Substitutions in a minibinder against a YdhG-like domain-containing protein

The target was a YdhG-like domain-containing protein with the sequence: MWPPCLATRGWSCQNYVVAKNEVDAYLAGCPQPQRSTLQALRASIKKILPDAEETIYYGVPAYKVEGRGVAGFASFKKHCSYFPMSGSVLVQLPNELAAFVTTKGALQFPIDKPLSHILVKKLIKTRLAEIPSKGR

The starting binder had the sequence: SKEERQRKIFEDLFSLFRRTFEEVAKAVGAENPEVEEEFDNLIERFKQEAQQFLDRGESDEKLEKLIKKYTRYFVDFLKEVIKNN

Computed backbone of the complex, before any changes:
Amino acid sequence: MWPPCLATRGWSCQNYVVAKNEVDAYLAGCPQPQRSTLQALRASIKKILPDAEETIYYGVPAYKVEGRGVAGFASFKKHCSYFPMSGSVLVQLPNELAAFVTTKGALQFPIDKPLSHILVKKLIKTRLAEIPSKGR
Amino acid sequence: SKEERQRKIFEDLFSLFRRTFEEVAKAVGAENPEVEEEFDNLIERFKQEAQQFLDRGESDEKLEKLIKKYTRYFVDFLKEVIKNN
Repeated sequence: MWPPCLATRGWSCQNYVVAKNEVDAYLAGCPQPQRSTLQALRASIKKILPDAEETIYYGVPAYKVEGRGVAGFASFKKHCSYFPMSGSVLVQLPNELAAFVTTKGALQFPIDKPLSHILVKKLIKTRLAEIPSKGR
Repeated sequence: SKEERQRKIFEDLFSLFRRTFEEVAKAVGAENPEVEEEFDNLIERFKQEAQQFLDRGESDEKLEKLIKKYTRYFVDFLKEVIKNN
């Protein structure tokens, strides 16, 4: 049974155990402002993909739908990265990404400027369109 | 320079990882888009960390640690490719 003193601080031991998933641990280890910036990105992704599997994929947070990677992100010292999980997503959004540094597989953004929810939604929808439910 | 030497080491490793992956995938019959996509995602993360490493002017000791990290990821990836085929 969890000690009552944790509950009286507005935080229960049960919530602490649930909050210790691998992505929580990754974000807790990030420095500020990257942590807050990536927490906002995580919140956007979870709102768009409420049923996606949230996991660590080769050392970084990632989101899978039906076994396929759809989104991921990482903290670096001088920027954050968004990973679309394919080499063909970012090239489809040239106007939306004109102000960002990109490769085929990574979108860089400032450590203190979260990606807008609208942009995250476009990134995820573009990726989902690449993953056909049928082979036609 | 130190940066040029370290960059060449990374570029040689990216090439080596790709050649090794292609050879293993061919040998076990795992030449498919999903496996290739997983390799491309791994190599992209390595390239991202390598560029940050170079931008910071980090020591050769830290270079060895970064290389060991991604070599382990790559070996584990190859083991999964072999195991599943």

All structures and effects on binding were computed with a model rather than measured.

The first mutant changed Tyr73 to Ile in helix 3 of the binder and was predicted to bind far worse than the starting design. The tyrosine had rested against target Tyr58. With isoleucine the model could not place the binder reliably, so a poor fit between the short, branched side chain and that ring was only an inference.

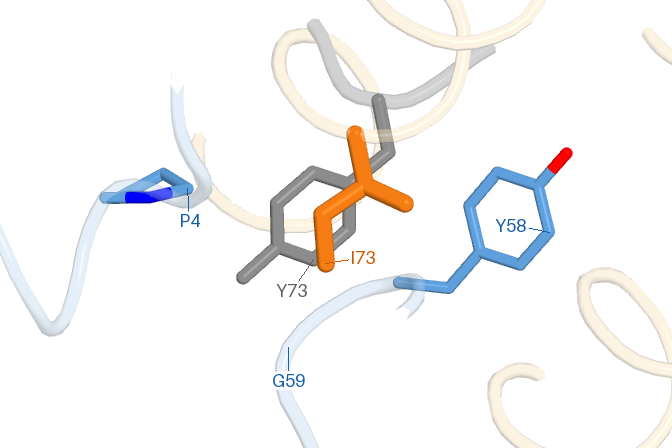
Binder Tyr73 to Ile, with the old side chain in gray, the new one in orange and target Pro4, Tyr58 and Gly59 in blue. The close-ups each come from a single predicted structure, whose polar contacts are dashed; the text goes by what most predictions agree on, which may be fewer bonds.

Tyr73 to Glu was also predicted to bind far worse, leaving the starting design as the incumbent. No dependable complex emerged. A carboxylate is costly to shield from water and was probably a poor partner for the ring of target Tyr58.

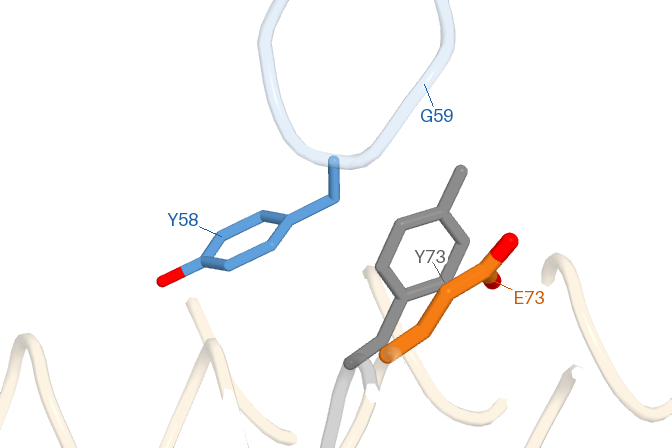
Binder Tyr73 to Glu, beside target Tyr58 and Gly59.

In binder helix 2, Glu38 to Ile made predicted binding much worse. The glutamate had only grazed target Tyr57, and the mutant's placement was uncertain, so the contacts did not account for so large a loss.

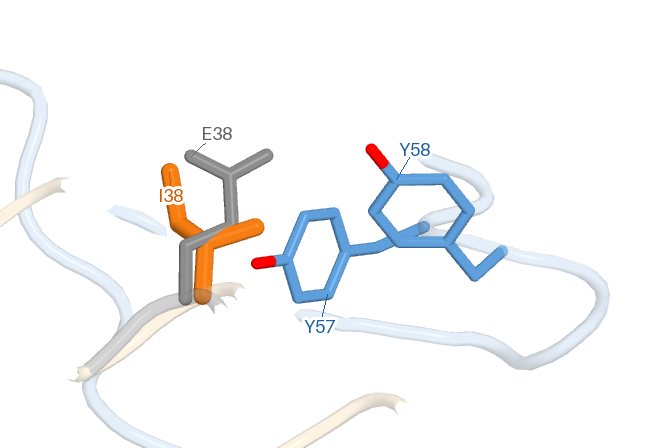
Binder Glu38 to Ile, overlaid on the incumbent's pose, with target Tyr57 and Tyr58.

With Phe77 to Tyr in helix 3, the binder was predicted to bind worse. Phe77 had lain just within reach of target Tyr58, and the mutant had no well-defined binding mode. The substitution added only a hydroxyl, which suggested that a polar tip was unwelcome there.

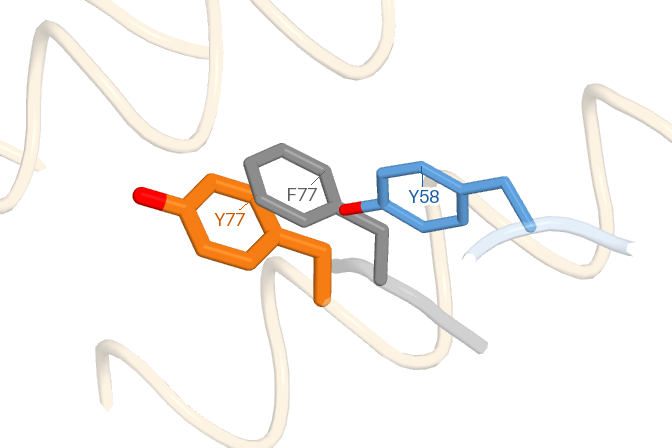
Binder Phe77 to Tyr, near target Tyr58.

The next mutant, Glu38 to Trp, was predicted to bind far worse. The glutamate's faint contact with target Tyr57 gave way to a complex too uncertain to interpret. An indole can stack on tyrosine, but it may have been too bulky for this position.

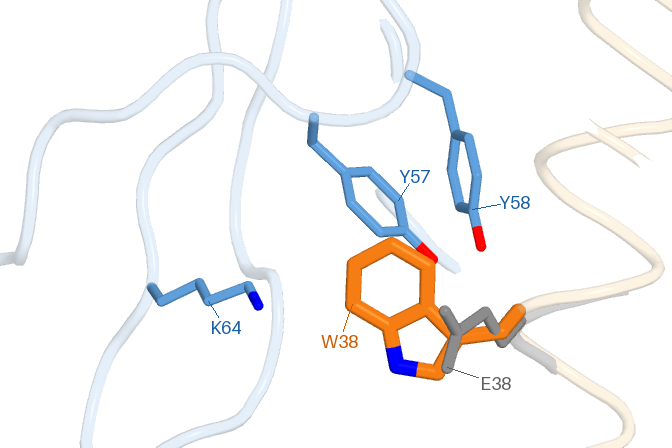
Binder Glu38 to Trp, superimposed on the incumbent's pose, with target Tyr57, Tyr58 and Lys64.

Changing Glu34 to Arg in binder helix 2 worsened predicted binding. Glu34 had lain against target Arg68, so the substitution would have brought two positive charges together. Repulsion was a plausible cause, although the model offered no reliable structure to support it.

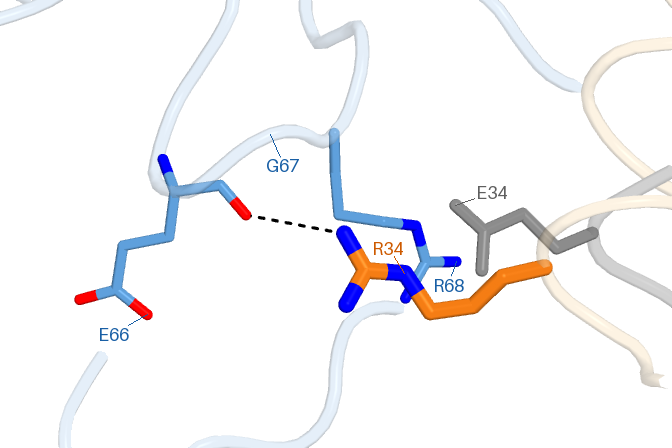
Binder Glu34 to Arg, with target Glu66, Gly67 and Arg68.

Gln48 to Thr, further along helix 2, was predicted to bind far better and became the incumbent. The glutamine had contacted target Phe76 and Ala106 and hydrogen-bonded to Ser81, whereas the threonine only brushed target Thr103 and Gln108. The binder shifted, however: its Arg45 gained hydrogen bonds to the backbone of target Tyr57 and Tyr58, and its Tyr73 reached target Gly59, while its Glu44 lost contact with target Thr103, Gly105 and Ala106. Because threonine itself touched so little, the benefit probably came from a shorter side chain letting the helix settle differently.

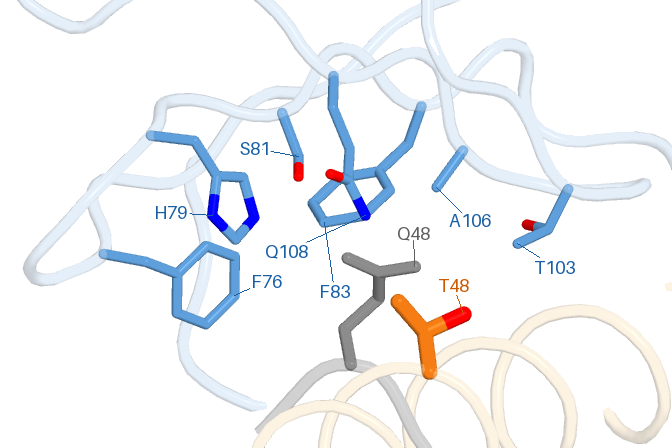
Binder Gln48 to Thr, among target Phe76, Ser81, Phe83, Thr103, Ala106 and Gln108.

On the Thr48 background, Glu38 to Arg was predicted to bind much worse. The glutamate had still made only marginal contact with target Tyr57, and the mutant could not be positioned with confidence. Either the added length or the reversed charge could have been responsible.

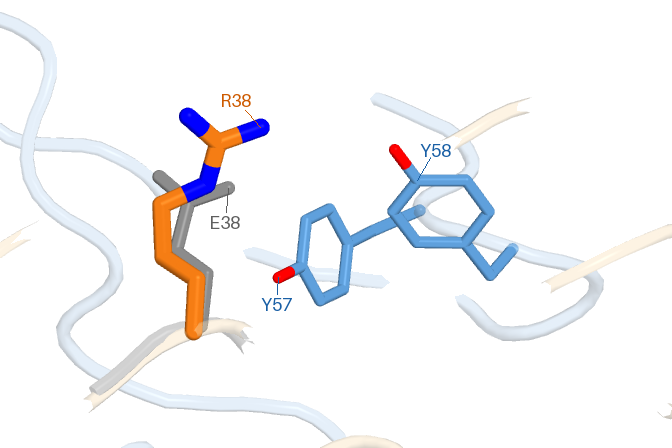
Binder Glu38 to Arg, laid onto the incumbent's pose, with target Tyr57 and Tyr58.

Far worse binding was likewise predicted for Tyr73 to Lys. The binder's tyrosine had covered target Tyr58 and Gly59, and the lysine mutant yielded no trustworthy arrangement. Together with the glutamate result, this suggested that the target loop disfavored a charge of either sign at this spot.

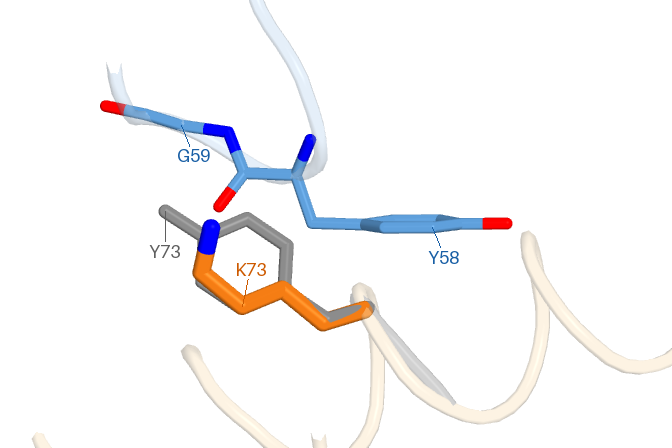
Binder Tyr73 to Lys, overlaid on the incumbent's pose, with target Tyr58 and Gly59.

The helix 2 mutant Asn41 to Val was predicted to bind far worse. The asparagine had hydrogen-bonded to the backbone of target Met85 and Ser86 and leaned against Met85. The mutant's placement was unresolved, but a valine side chain cannot form such bonds, which likely contributed.

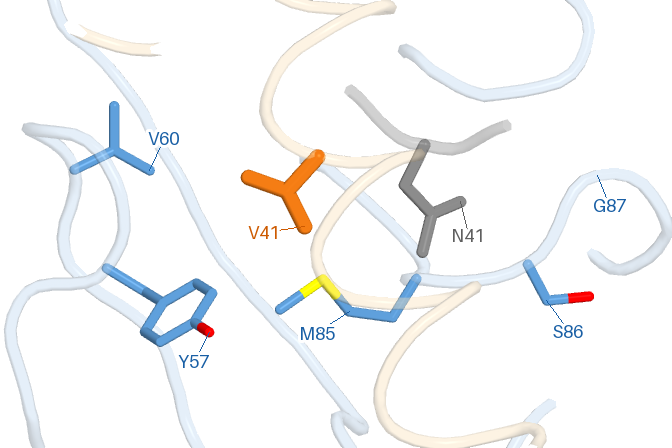
Binder Asn41 to Val, with target Tyr57, Val60, Met85, Ser86 and Gly87.

Glu38 to Asp was predicted to bind better and was carried forward with Thr48. Where glutamate had scarcely reached target Tyr57, aspartate sat against it and hydrogen-bonded to it through both side chain and backbone. Removing one methylene kept the charge and apparently set the carboxylate at a more suitable distance, a fit that isoleucine, tryptophan and arginine could not offer.

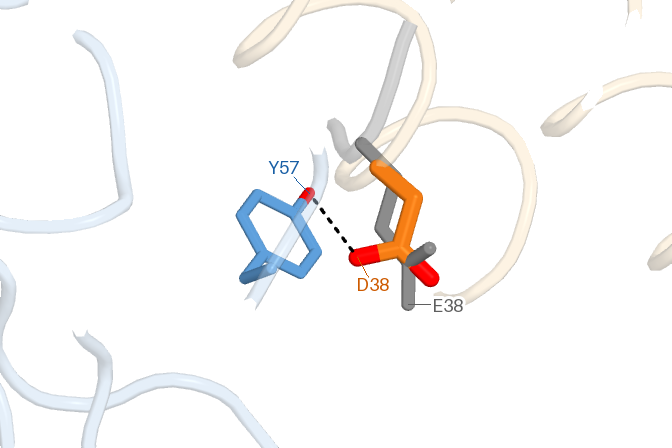
Binder Glu38 to Asp, beside target Tyr57.

Asn41 to Val was tested again, now alongside Asp38, and was predicted to bind far worse than the new incumbent. Binder Asn41 had added contact with target Tyr57 while keeping its bonds to the Met85 and Ser86 backbone. Valine once more gave no credible complex, suggesting that Asp38 could not compensate for the missing amide.

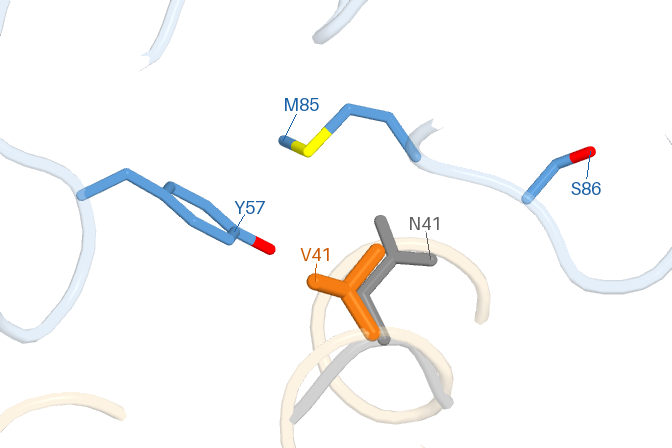
Binder Asn41 to Val, superimposed on the incumbent's pose, with target Tyr57, Met85 and Ser86.

Tyr73 to Leu left predicted binding about the same, and the incumbent kept its tyrosine. Leucine retained contact with target Tyr58 but not Gly59. Elsewhere, binder Asp38 lost its backbone hydrogen bond to target Tyr57, and binder Leu42 parted from target Tyr58. An aromatic ring thus seemed dispensable at position 73. Leucine may have suited the helix or the packing better than beta-branched isoleucine, although the two were tested on different backgrounds.

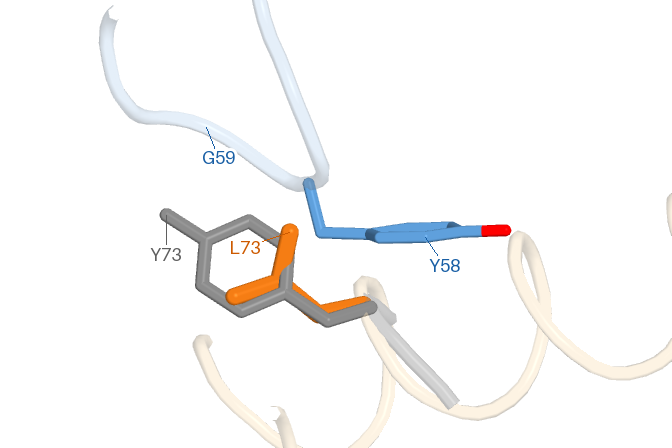
Binder Tyr73 to Leu, with target Tyr58 and Gly59.

Predicted binding became much worse with Glu44 to Ile in helix 2. In this incumbent the glutamate had lain against target Lys104, and isoleucine met Gly105 instead. Binder Asp38 also lost a hydrogen bond to target Tyr57, and binder Thr48 lost contact with target Thr103. A branched, nonpolar residue beside this loop may have unsettled the seating of the helix.

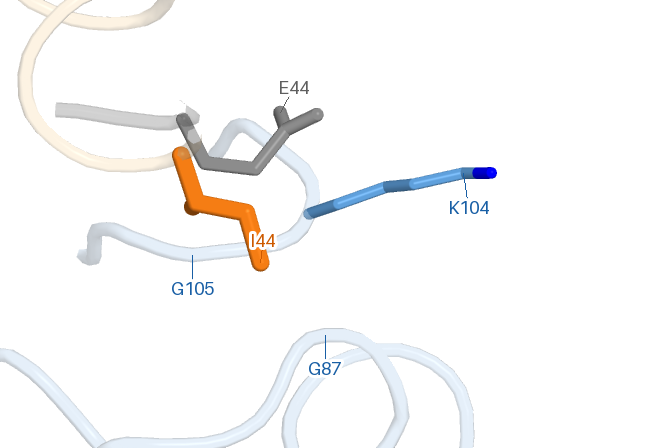
Binder Glu44 to Ile, near target Gly87, Lys104 and Gly105.

At the neighboring position, Arg45 to Ile was predicted to bind better and joined Asp38 and Thr48 in the incumbent. Arginine had hydrogen-bonded to the backbone of target Tyr57 and Tyr58 while touching Val60 and Phe83. Isoleucine gave up those bonds and nestled among target Tyr58, Val60 and Phe83. Binder Asp38 gained packing and a hydrogen bond with target Tyr58, and binder Asn41 gained a bond to target Tyr57. In exchange, hydrogen bonds were lost from the Asp38 backbone to target Tyr57, from Asn41 to the target Ser86 backbone and from Thr48 to target Thr103. Filling a hydrophobic patch without burying a charge appeared to outweigh those losses.

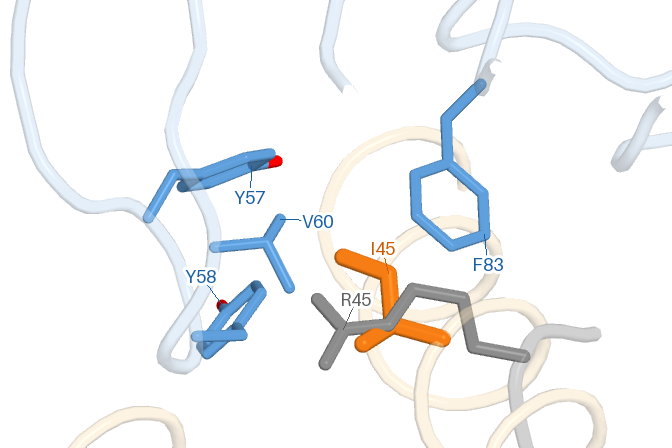
Binder Arg45 to Ile, among target Tyr57, Tyr58, Val60 and Phe83.

The Glu44 to Arg mutant was predicted to bind about as well as the incumbent and was not retained. The glutamate had by then regained its hydrogen bond to target Thr103 and its contacts with Gly105 and Ala106, whereas arginine merely skimmed target Ser86, Gly87 and Gly105. Binder Asp38 traded its side-chain bonds to target Tyr57 and Tyr58, and its packing on Tyr57, for a backbone bond to Tyr57 and a salt bridge to target Arg68. The backbone of binder Glu34 also bonded to that arginine. These changes may have roughly cancelled, with position 44 accepting a flexible polar residue of either charge.

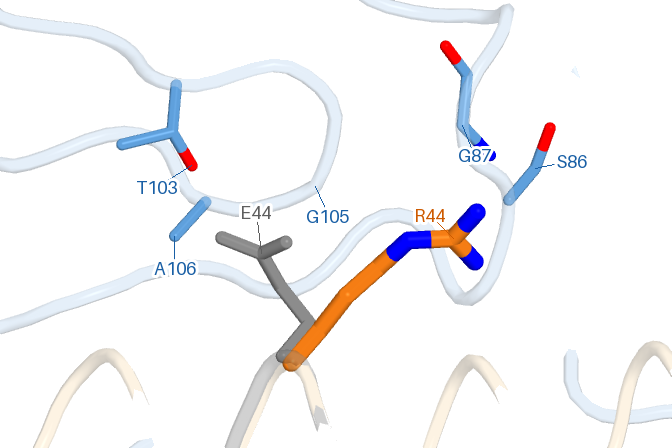
Binder Glu44 to Arg, with target Ser86, Gly87, Thr103, Gly105 and Ala106.

For Asn41 to Tyr, the model predicted far worse binding. The binder's asparagine had fitted against target Tyr57 and Met85, hydrogen-bonding to the former, and the mutant had no convincing placement. The ring was probably too large, which, with the valine results, pointed to a need for both small size and polarity.

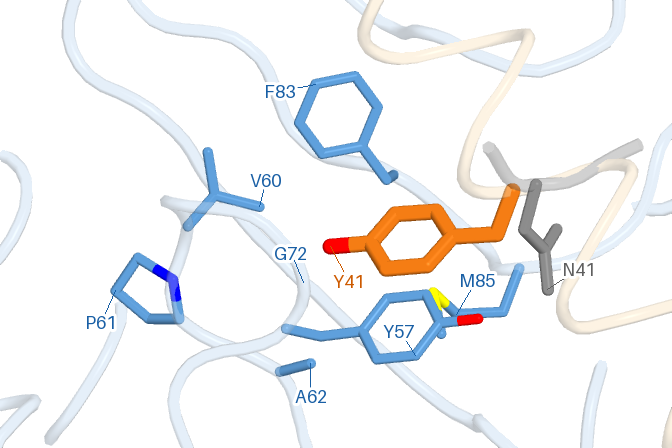
Binder Asn41 to Tyr, with target residues including Tyr57, Val60, Phe83 and Met85.

The best design overall combined Glu38 to Asp, Arg45 to Ile and Gln48 to Thr. It had a confidently modelled interface and was predicted to bind far better than the starting design.

Its sequence was: SKEERQRKIFEDLFSLFRRTFEEVAKAVGAENPEVEEDFDNLIEIFKTEAQQFLDRGESDEKLEKLIKKYTRYFVDFLKEVIKNN

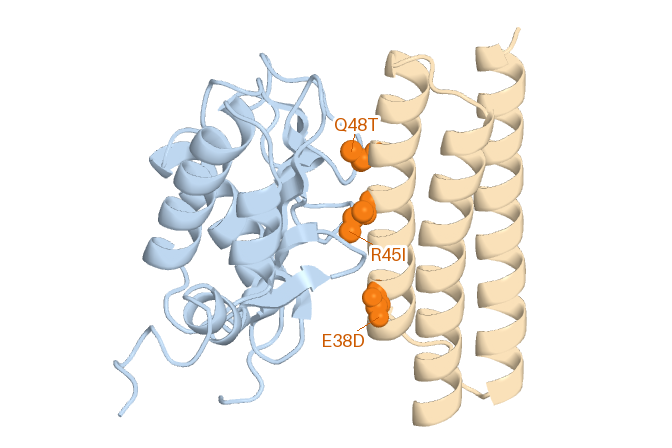
The whole final complex, with the target in pale blue, the binder in pale orange and the side chains that differ from the start as orange spheres.

Overall, the predictions favored an interface carried by binder helix 2, with compact side chains at its center. They favored aspartate at 38 to hydrogen-bond with target Tyr57 and Tyr58, a small amide at 41 against target Tyr57 and Met85, hydrophobic isoleucine at 45 among target Tyr58, Val60 and Phe83, and a short threonine at 48, which ended up against target Phe76 and Phe83. At one end, binder Glu34 and Glu37 formed salt bridges with target Arg68, and Glu37 also with target Arg127. At the other, binder Glu49 and Gln52 met target Phe76, and binder Arg56 met target Lys77. Of these flanking positions, only 34 was varied. From helix 3, the predictions favored tyrosine or leucine at 73 and phenylalanine at 77 to cover target Tyr58, while position 44 in helix 2 tolerated a long side chain of either charge. They disfavored arginine at 34, bulky, hydrophobic or positive residues at 38, valine or tyrosine at 41, isoleucine at 44, isoleucine or a charge at 73, and an added hydroxyl at 77.